# Side-chain replacements in a minibinder against dTDP-4-dehydrorhamnose 3,5-epimerase

The site on dTDP-4-dehydrorhamnose 3,5-epimerase posed a mixed chemical problem: a 69-residue helical minibinder had to cover nonpolar side chains while accommodating neighboring charges and exposed backbone. All structures and outcomes here were computed, and none was measured experimentally.

Target sequence: MKVTETTVSGCFILEPKVFGDPRGYFFESFNTKSFKAAIGAEVNFVQDNQSFSSKGVLRGLHAQKGEFAQAKLVRVLQGAVLDVAVDARRDSPTFGQHVAVELSSENKKQLFVPRGFLHGFIVLTDTAEFFYKCDNYYNKDAEWGVKYNDDQLDIDWQLPSELFKLSEKDMILPSFVEAVGNI

Starting binder: SRLREFLQRIKDRLRKQMRRLFRRIRRVDRAQRREGANEESEEEKAALFAIAKILFSLYKRINRAEKAL

A model of the two together, with the target as the first chain:
Amino acid sequence: MKVTETTVSGCFILEPKVFGDPRGYFFESFNTKSFKAAIGAEVNFVQDNQSFSSKGVLRGLHAQKGEFAQAKLVRVLQGAVLDVAVDARRDSPTFGQHVAVELSSENKKQLFVPRGFLHGFIVLTDTAEFFYKCDNYYNKDAEWGVKYNDDQLDIDWQLPSELFKLSEKDMILPSFVEAVGNI
Amino acid sequence: SRLREFLQRIKDRLRKQMRRLFRRIRRVDRAQRREGANEESEEEKAALFAIAKILFSLYKRINRAEKAL
């Protein structure tokens, strides 16, 4: 398994070892021992989430605050997305920085997003099956978020903006500084 | 390098100032919850957020400059 720490502290790209022959392929999508060795920390994943979305669907940027914070291990089962993580940890040396990583069924890359990050993605292919493990349960009262097009974060979602499809809730999220200041 | 160290020191100071502004915003929020919001307290919060946005803009520019080294 290849492990690369991104430019944002504690956020890692994981690339599994793939075993293939003429019939297809096999790889361990998750193994607790190798994961702990890869990121240097123990993470207890307790919930898996999956969604199906069409091209241009953009979900985010979302997080849960306080004791309900979630770390996530993200991968794509079919298709491709641009996965985006923003460091919202006020004491982090990479506070306010982001990474954007293409995750696909073809490249089999996974992104580990630590607790204290905002997270979102946009679907790049006609469809995508999006999957992630998280280390804490959903809590509605702990939800917070930041608008996808915050001028200061300046995230490049890689598709023309006329293709974007967001929920009404995601369209009205606050700016990064306002959101961080209110949590 | 001396330049990289200088940029890192500026970043550290900007992070500390932003944290202080966020704490002040939280204090205003707590006071509003106890006593109710008014025009004066809303104007104070708006000013604090405006300053925080300016500091964050500079912080992001320092990050960009550091990465270019």

Each candidate was made from, and compared with, the best design so far, called the incumbent.

## Phe56Trp

Binder Phe56, in helix 2, lay against target Phe95, Gly96, Gln152, Leu153, Phe176 and Val177. Its replacement with tryptophan was predicted to bind far worse. No reliable complex emerged, suggesting that this largely nonpolar patch could not accommodate the larger indole.

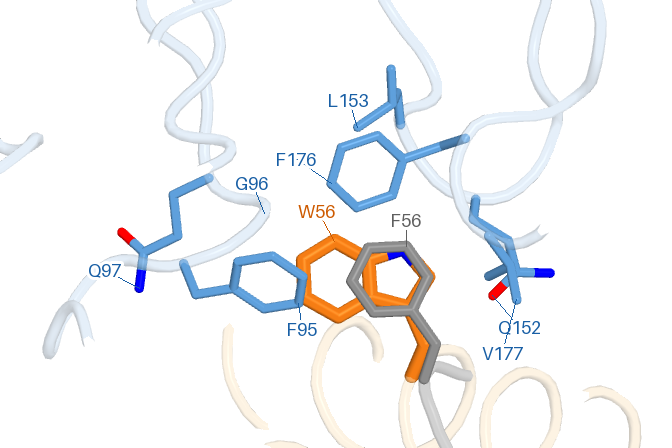
Phe56Trp is shown near target Phe95, Leu153 and Phe176, with the old side chain gray, the new one orange and target residues blue. Dashes in these pictures mark polar contacts in a single prediction; a bond that most other predictions lack is treated as absent in the text.

## Lys53Glu and Phe56Leu

Alongside Phe56, this candidate changed binder Lys53, which touched target Val177, formed a salt bridge with Glu178 and hydrogen-bonded through its backbone to Gln152. It underperformed severely in silico. Glu53 kept only the Val177 contact, while Leu56 lost Gly96, Leu153 and Val177. Either the charge reversal or the reduced coverage could have been responsible.

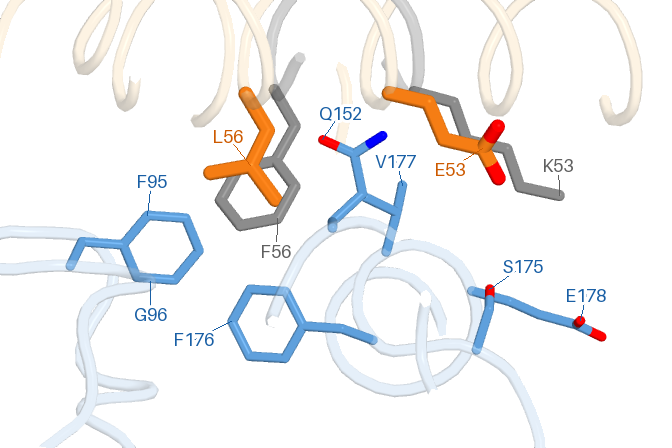
Phe56Leu and Lys53Glu are shown with target Phe95, Gln152, Val177 and Glu178.

## Ile25Gly

Binder Ile25, in helix 1, only grazed target Gly181 and Asn182. Glycine here was predicted to destabilize the complex greatly, leaving no dependable binding mode. Such light contacts did not explain the loss; glycine may have weakened the binder's helix or core.

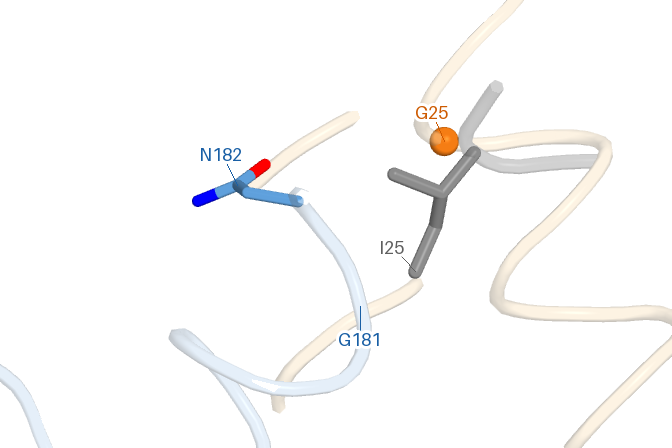
Ile25Gly is shown beside target Gly181 and Asn182.

## Phe49Leu and Tyr59His

In helix 2, binder Phe49 covered target Val177, Glu178, Gly181 and Asn182, and Tyr59 hydrogen-bonded to the target's Phe95 backbone. The pair of replacements was predicted to bind worse. Leu49 reached only Val177 and Glu178, His59 lost the hydrogen bond, and binder Lys53 lost its salt bridge. Shorter reach at either replaced position may have contributed.

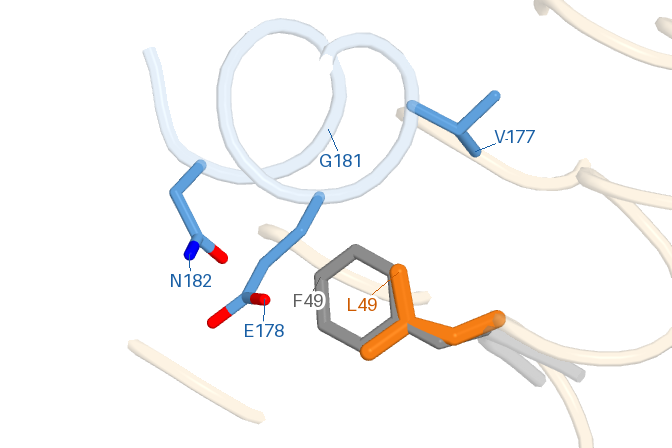
Phe49Leu is shown with target Val177, Glu178, Gly181 and Asn182.

## Phe49Tyr

This replacement added a hydroxyl to the binder ring covering the target's Val177–Asn182 helix. The candidate underperformed by a wide margin in silico and could not be placed with confidence. The hydroxyl may have been crowded, or buried without a partner.

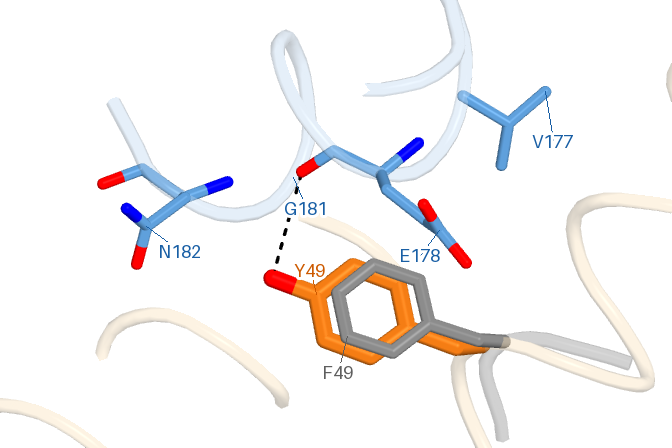
Phe49Tyr is shown against target Val177, Glu178, Gly181 and Asn182.

## Asp29Ser

Binder Asp29, in helix 1, made marginal contact with target Asn182. The serine candidate outperformed the incumbent in silico and took its place. Ser29 had no persistent target contact, while binder Arg15 gained a hydrogen bond to the target's Ser92 backbone. Removing a carboxylate from the interface edge may have helped, but the contacts gave no clear explanation.

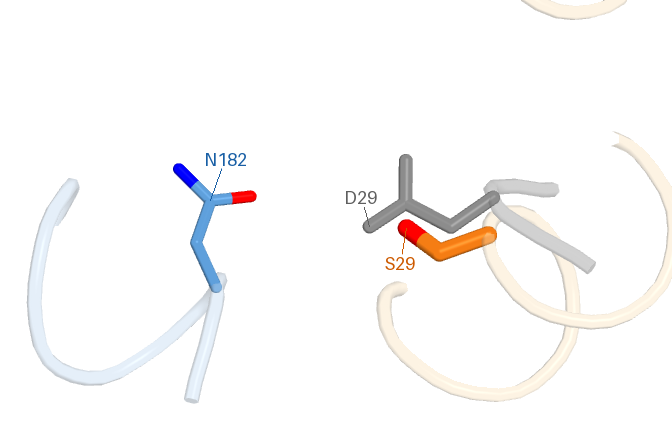
Asp29Ser is shown beside target Asn182.

## Arg15Met

Binder Arg15, in helix 1, rested on target Pro93 and hydrogen-bonded to the Ser92 and Pro93 backbones. Methionine left predicted binding essentially unchanged and was not retained. Met15 met target Phe95 instead, and binder Arg19 gained a hydrogen bond to the target's Arg90 backbone, possibly offsetting the lost bonds.

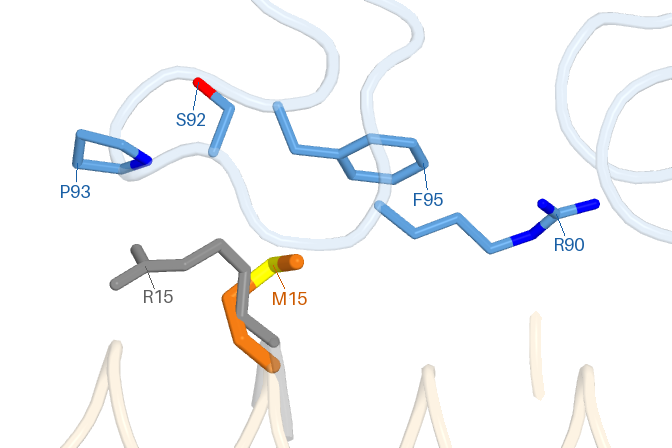
Arg15Met is shown with target Ser92, Pro93 and Phe95.

## Arg15Trp

Tryptophan next replaced the same binder arginine beside the target's Ser92–Pro93 loop. Predicted binding was much worse, with no credible docked arrangement. Given methionine's result, rigid bulk was a likelier cause than lost charge.

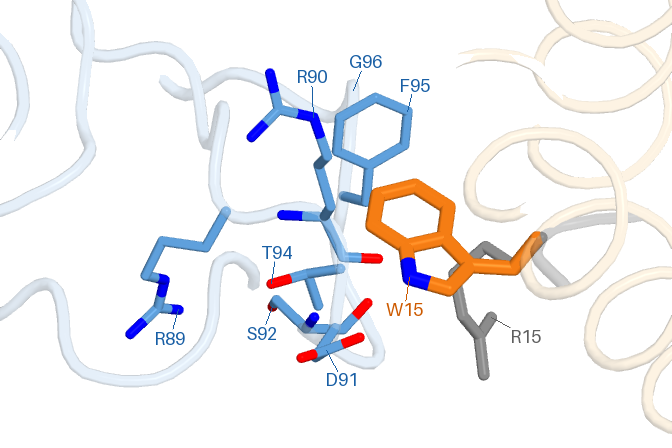
Arg15Trp, overlaid on the earlier design's pose, is shown near target Asp91, Ser92 and Phe95.

## Ala52Gly and Lys53Tyr

Binder Ala52 brushed target Val177, while Lys53 engaged Gln152, Val177 and Glu178. Together, the replacements were predicted to destabilize the complex substantially. Gly52 still brushed Val177, but Tyr53 engaged only Gln152. A loosened helix 2 or the lost Val177 and Glu178 contacts could have accounted for this.

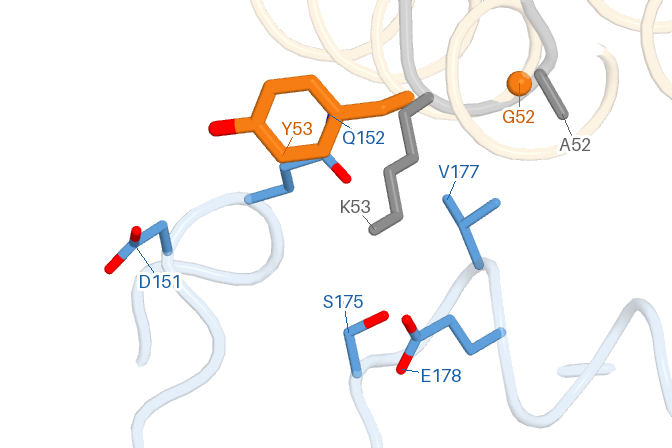
Lys53Tyr and Ala52Gly are shown with target Gln152, Val177 and Glu178.

## Phe22Trp and Arg26Lys

In helix 1, binder Phe22 contacted target Arg90, Phe95, Val177, Val180 and Gly181. Binder Arg26 hydrogen-bonded to the target's Ile183 backbone and sat near the like-charged Arg90. The candidate underperformed in silico. Trp22 traded packing against Val177 for a hydrogen bond to its backbone, while Lys26 behaved like arginine. The larger ring may have fitted less well, although it was not tested alone.

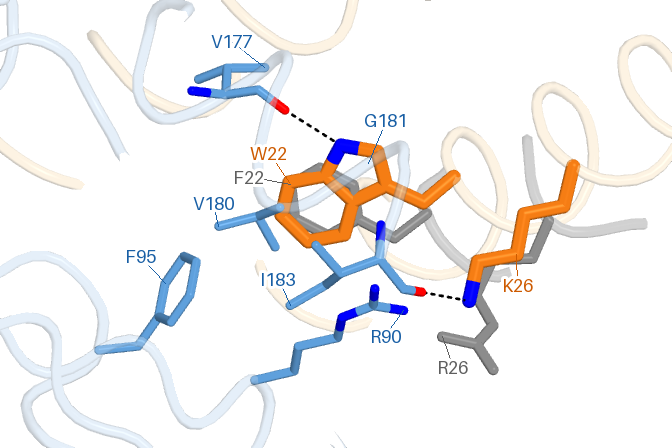
Phe22Trp and Arg26Lys are shown with target Arg90, Phe95, Val177 and Ile183.

## Ile25Val and Phe56Leu

In the incumbent, binder Ile25 skimmed target Gly181, and Phe56 contacted Gly96, Gln152, Leu153, Phe176 and Val177. Shrinking both was predicted to make binding far worse. Val25 settled against Gly181, but Leu56 again missed Gly96, Leu153 and Val177. The recurrence suggested that leucine underfilled the patch, though neither candidate isolated it.

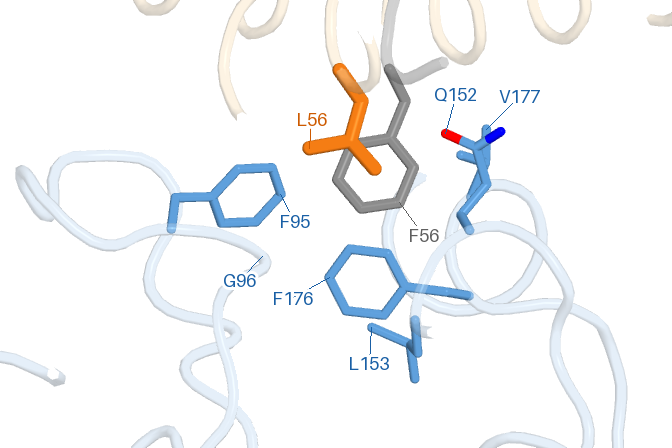
Phe56Leu is shown with target Phe95, Gly96, Leu153, Phe176 and Val177.

## Arg26Leu and Phe56Tyr

These replacements removed the binder's positive charge near target Arg90 and added a hydroxyl to the ring facing target Leu153 and Phe176. The candidate underperformed heavily in silico, yielding no trustworthy complex. Poor tolerance of anything but phenylalanine at position 56 would fit the earlier results, but Leu26 could also have contributed.

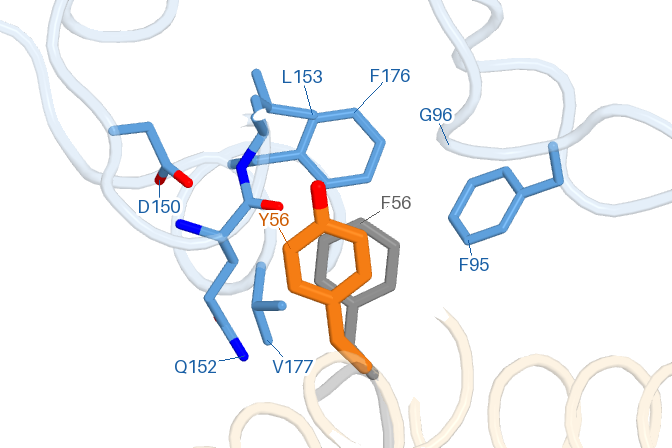
Phe56Tyr, overlaid on the earlier design's pose, is shown near target Phe95, Leu153 and Phe176.

## Arg26Gly and Lys53Glu

Binder Arg26 bonded to the target's Ile183 backbone near Arg90, and binder Lys53 paired with target Glu178. Replacing both was predicted to stabilize the complex, and this candidate became the incumbent. Gly26 made no lasting target contact, while Glu53 hydrogen-bonded to target Ser175 and still touched Val177.

Relief of repulsion from Arg90, the new bond, or both may have helped. The salt bridge was evidently dispensable here, casting further suspicion on Leu56 in the earlier Lys53Glu candidate.

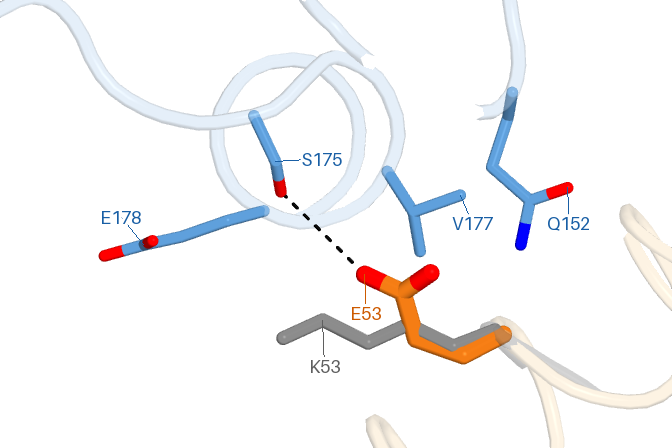
Lys53Glu is shown with target Gln152, Ser175, Val177 and Glu178.

## Ser57Gln and Lys60Tyr

In helix 2, binder Ser57 lightly touched target Gln152, and Lys60 hydrogen-bonded to the target's Gly96 backbone. The double replacement was predicted to bind much worse, and its placement was uncertain. Added bulk at either position, or loss of the lysine's bond, may have disrupted the fit.

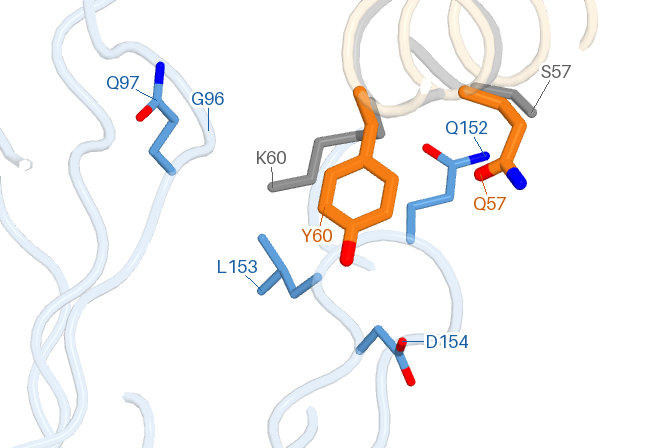
Lys60Tyr and Ser57Gln are shown near target Gly96, Gln97 and Gln152.

## Arg15Met and Asn63Ser

Binder Arg15 now simply rested on target Pro93, while binder Asn63 lay against and hydrogen-bonded to target Gln97. The candidate performed comparably in silico, so the incumbent stayed. Met15 again reached target Phe95, and Ser63 preserved the Gln97 bond, suggesting that a smaller polar group sufficed.

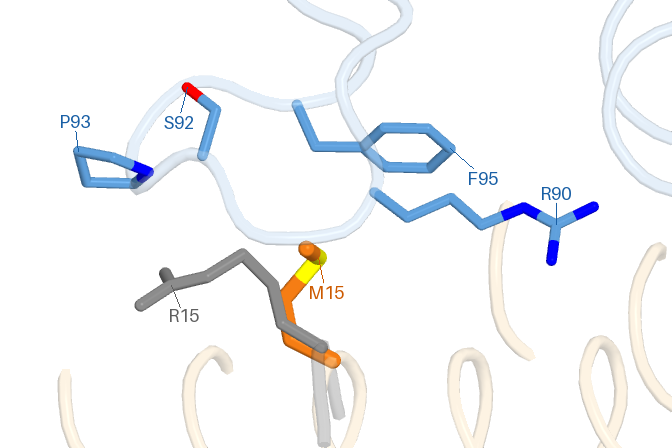
Arg15Met is shown among target Arg90, Ser92, Pro93 and Phe95.

## Arg19Asn and Phe49Ile

Binder Arg19 touched target Arg90 and formed a salt bridge with Asp91, while Phe49 covered the target's Val177–Asn182 helix. These replacements were predicted to destabilize the complex. Asn19 hydrogen-bonded to Asp91 and the Arg90 backbone, and Ile49 retained only Glu178. The new bonds apparently did not compensate for the lost ion pair, the lost ring, or both.

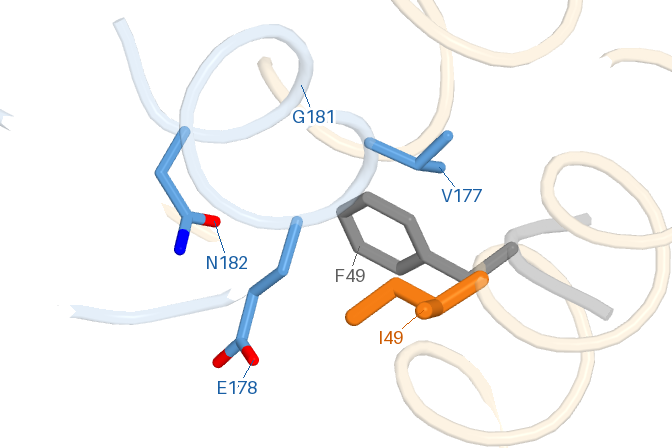
Phe49Ile is shown with target Val177, Glu178, Gly181 and Asn182.

## The final design and the site's preferences

The best design carried Asp29Ser, Arg26Gly and Lys53Glu. It was predicted to bind better than the starting binder, with a confidently modelled interface.

Final binder: SRLREFLQRIKDRLRKQMRRLFRRIGRVSRAQRREGANEESEEEKAALFAIAEILFSLYKRINRAEKAL

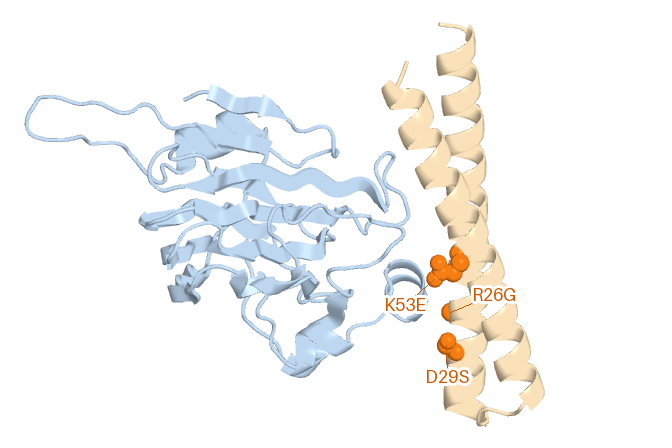
The final complex is shown with the target pale blue, the binder pale orange and side chains differing from the start as orange spheres.

The predictions favored phenylalanine at binder positions 22, 49 and 56, covering the target surface around Phe95, Leu153, Phe176, Val177 and Gly181. Every candidate that altered these rings underperformed, although only Phe56Trp and Phe49Tyr were tested alone.

Around this center, the favored binder kept Met18 against target Phe95, Arg19 paired with Asp91, and Tyr59 and Lys60 bonded to target backbone. Binder position 15 accepted flexible arginine or methionine, and position 63 accepted asparagine or serine. The models also favored serine at 29, and glycine at 26 together with glutamate at 53. They argued against tryptophan at 15, glycine at 25, and enlarging, shrinking or hydroxylating the central rings.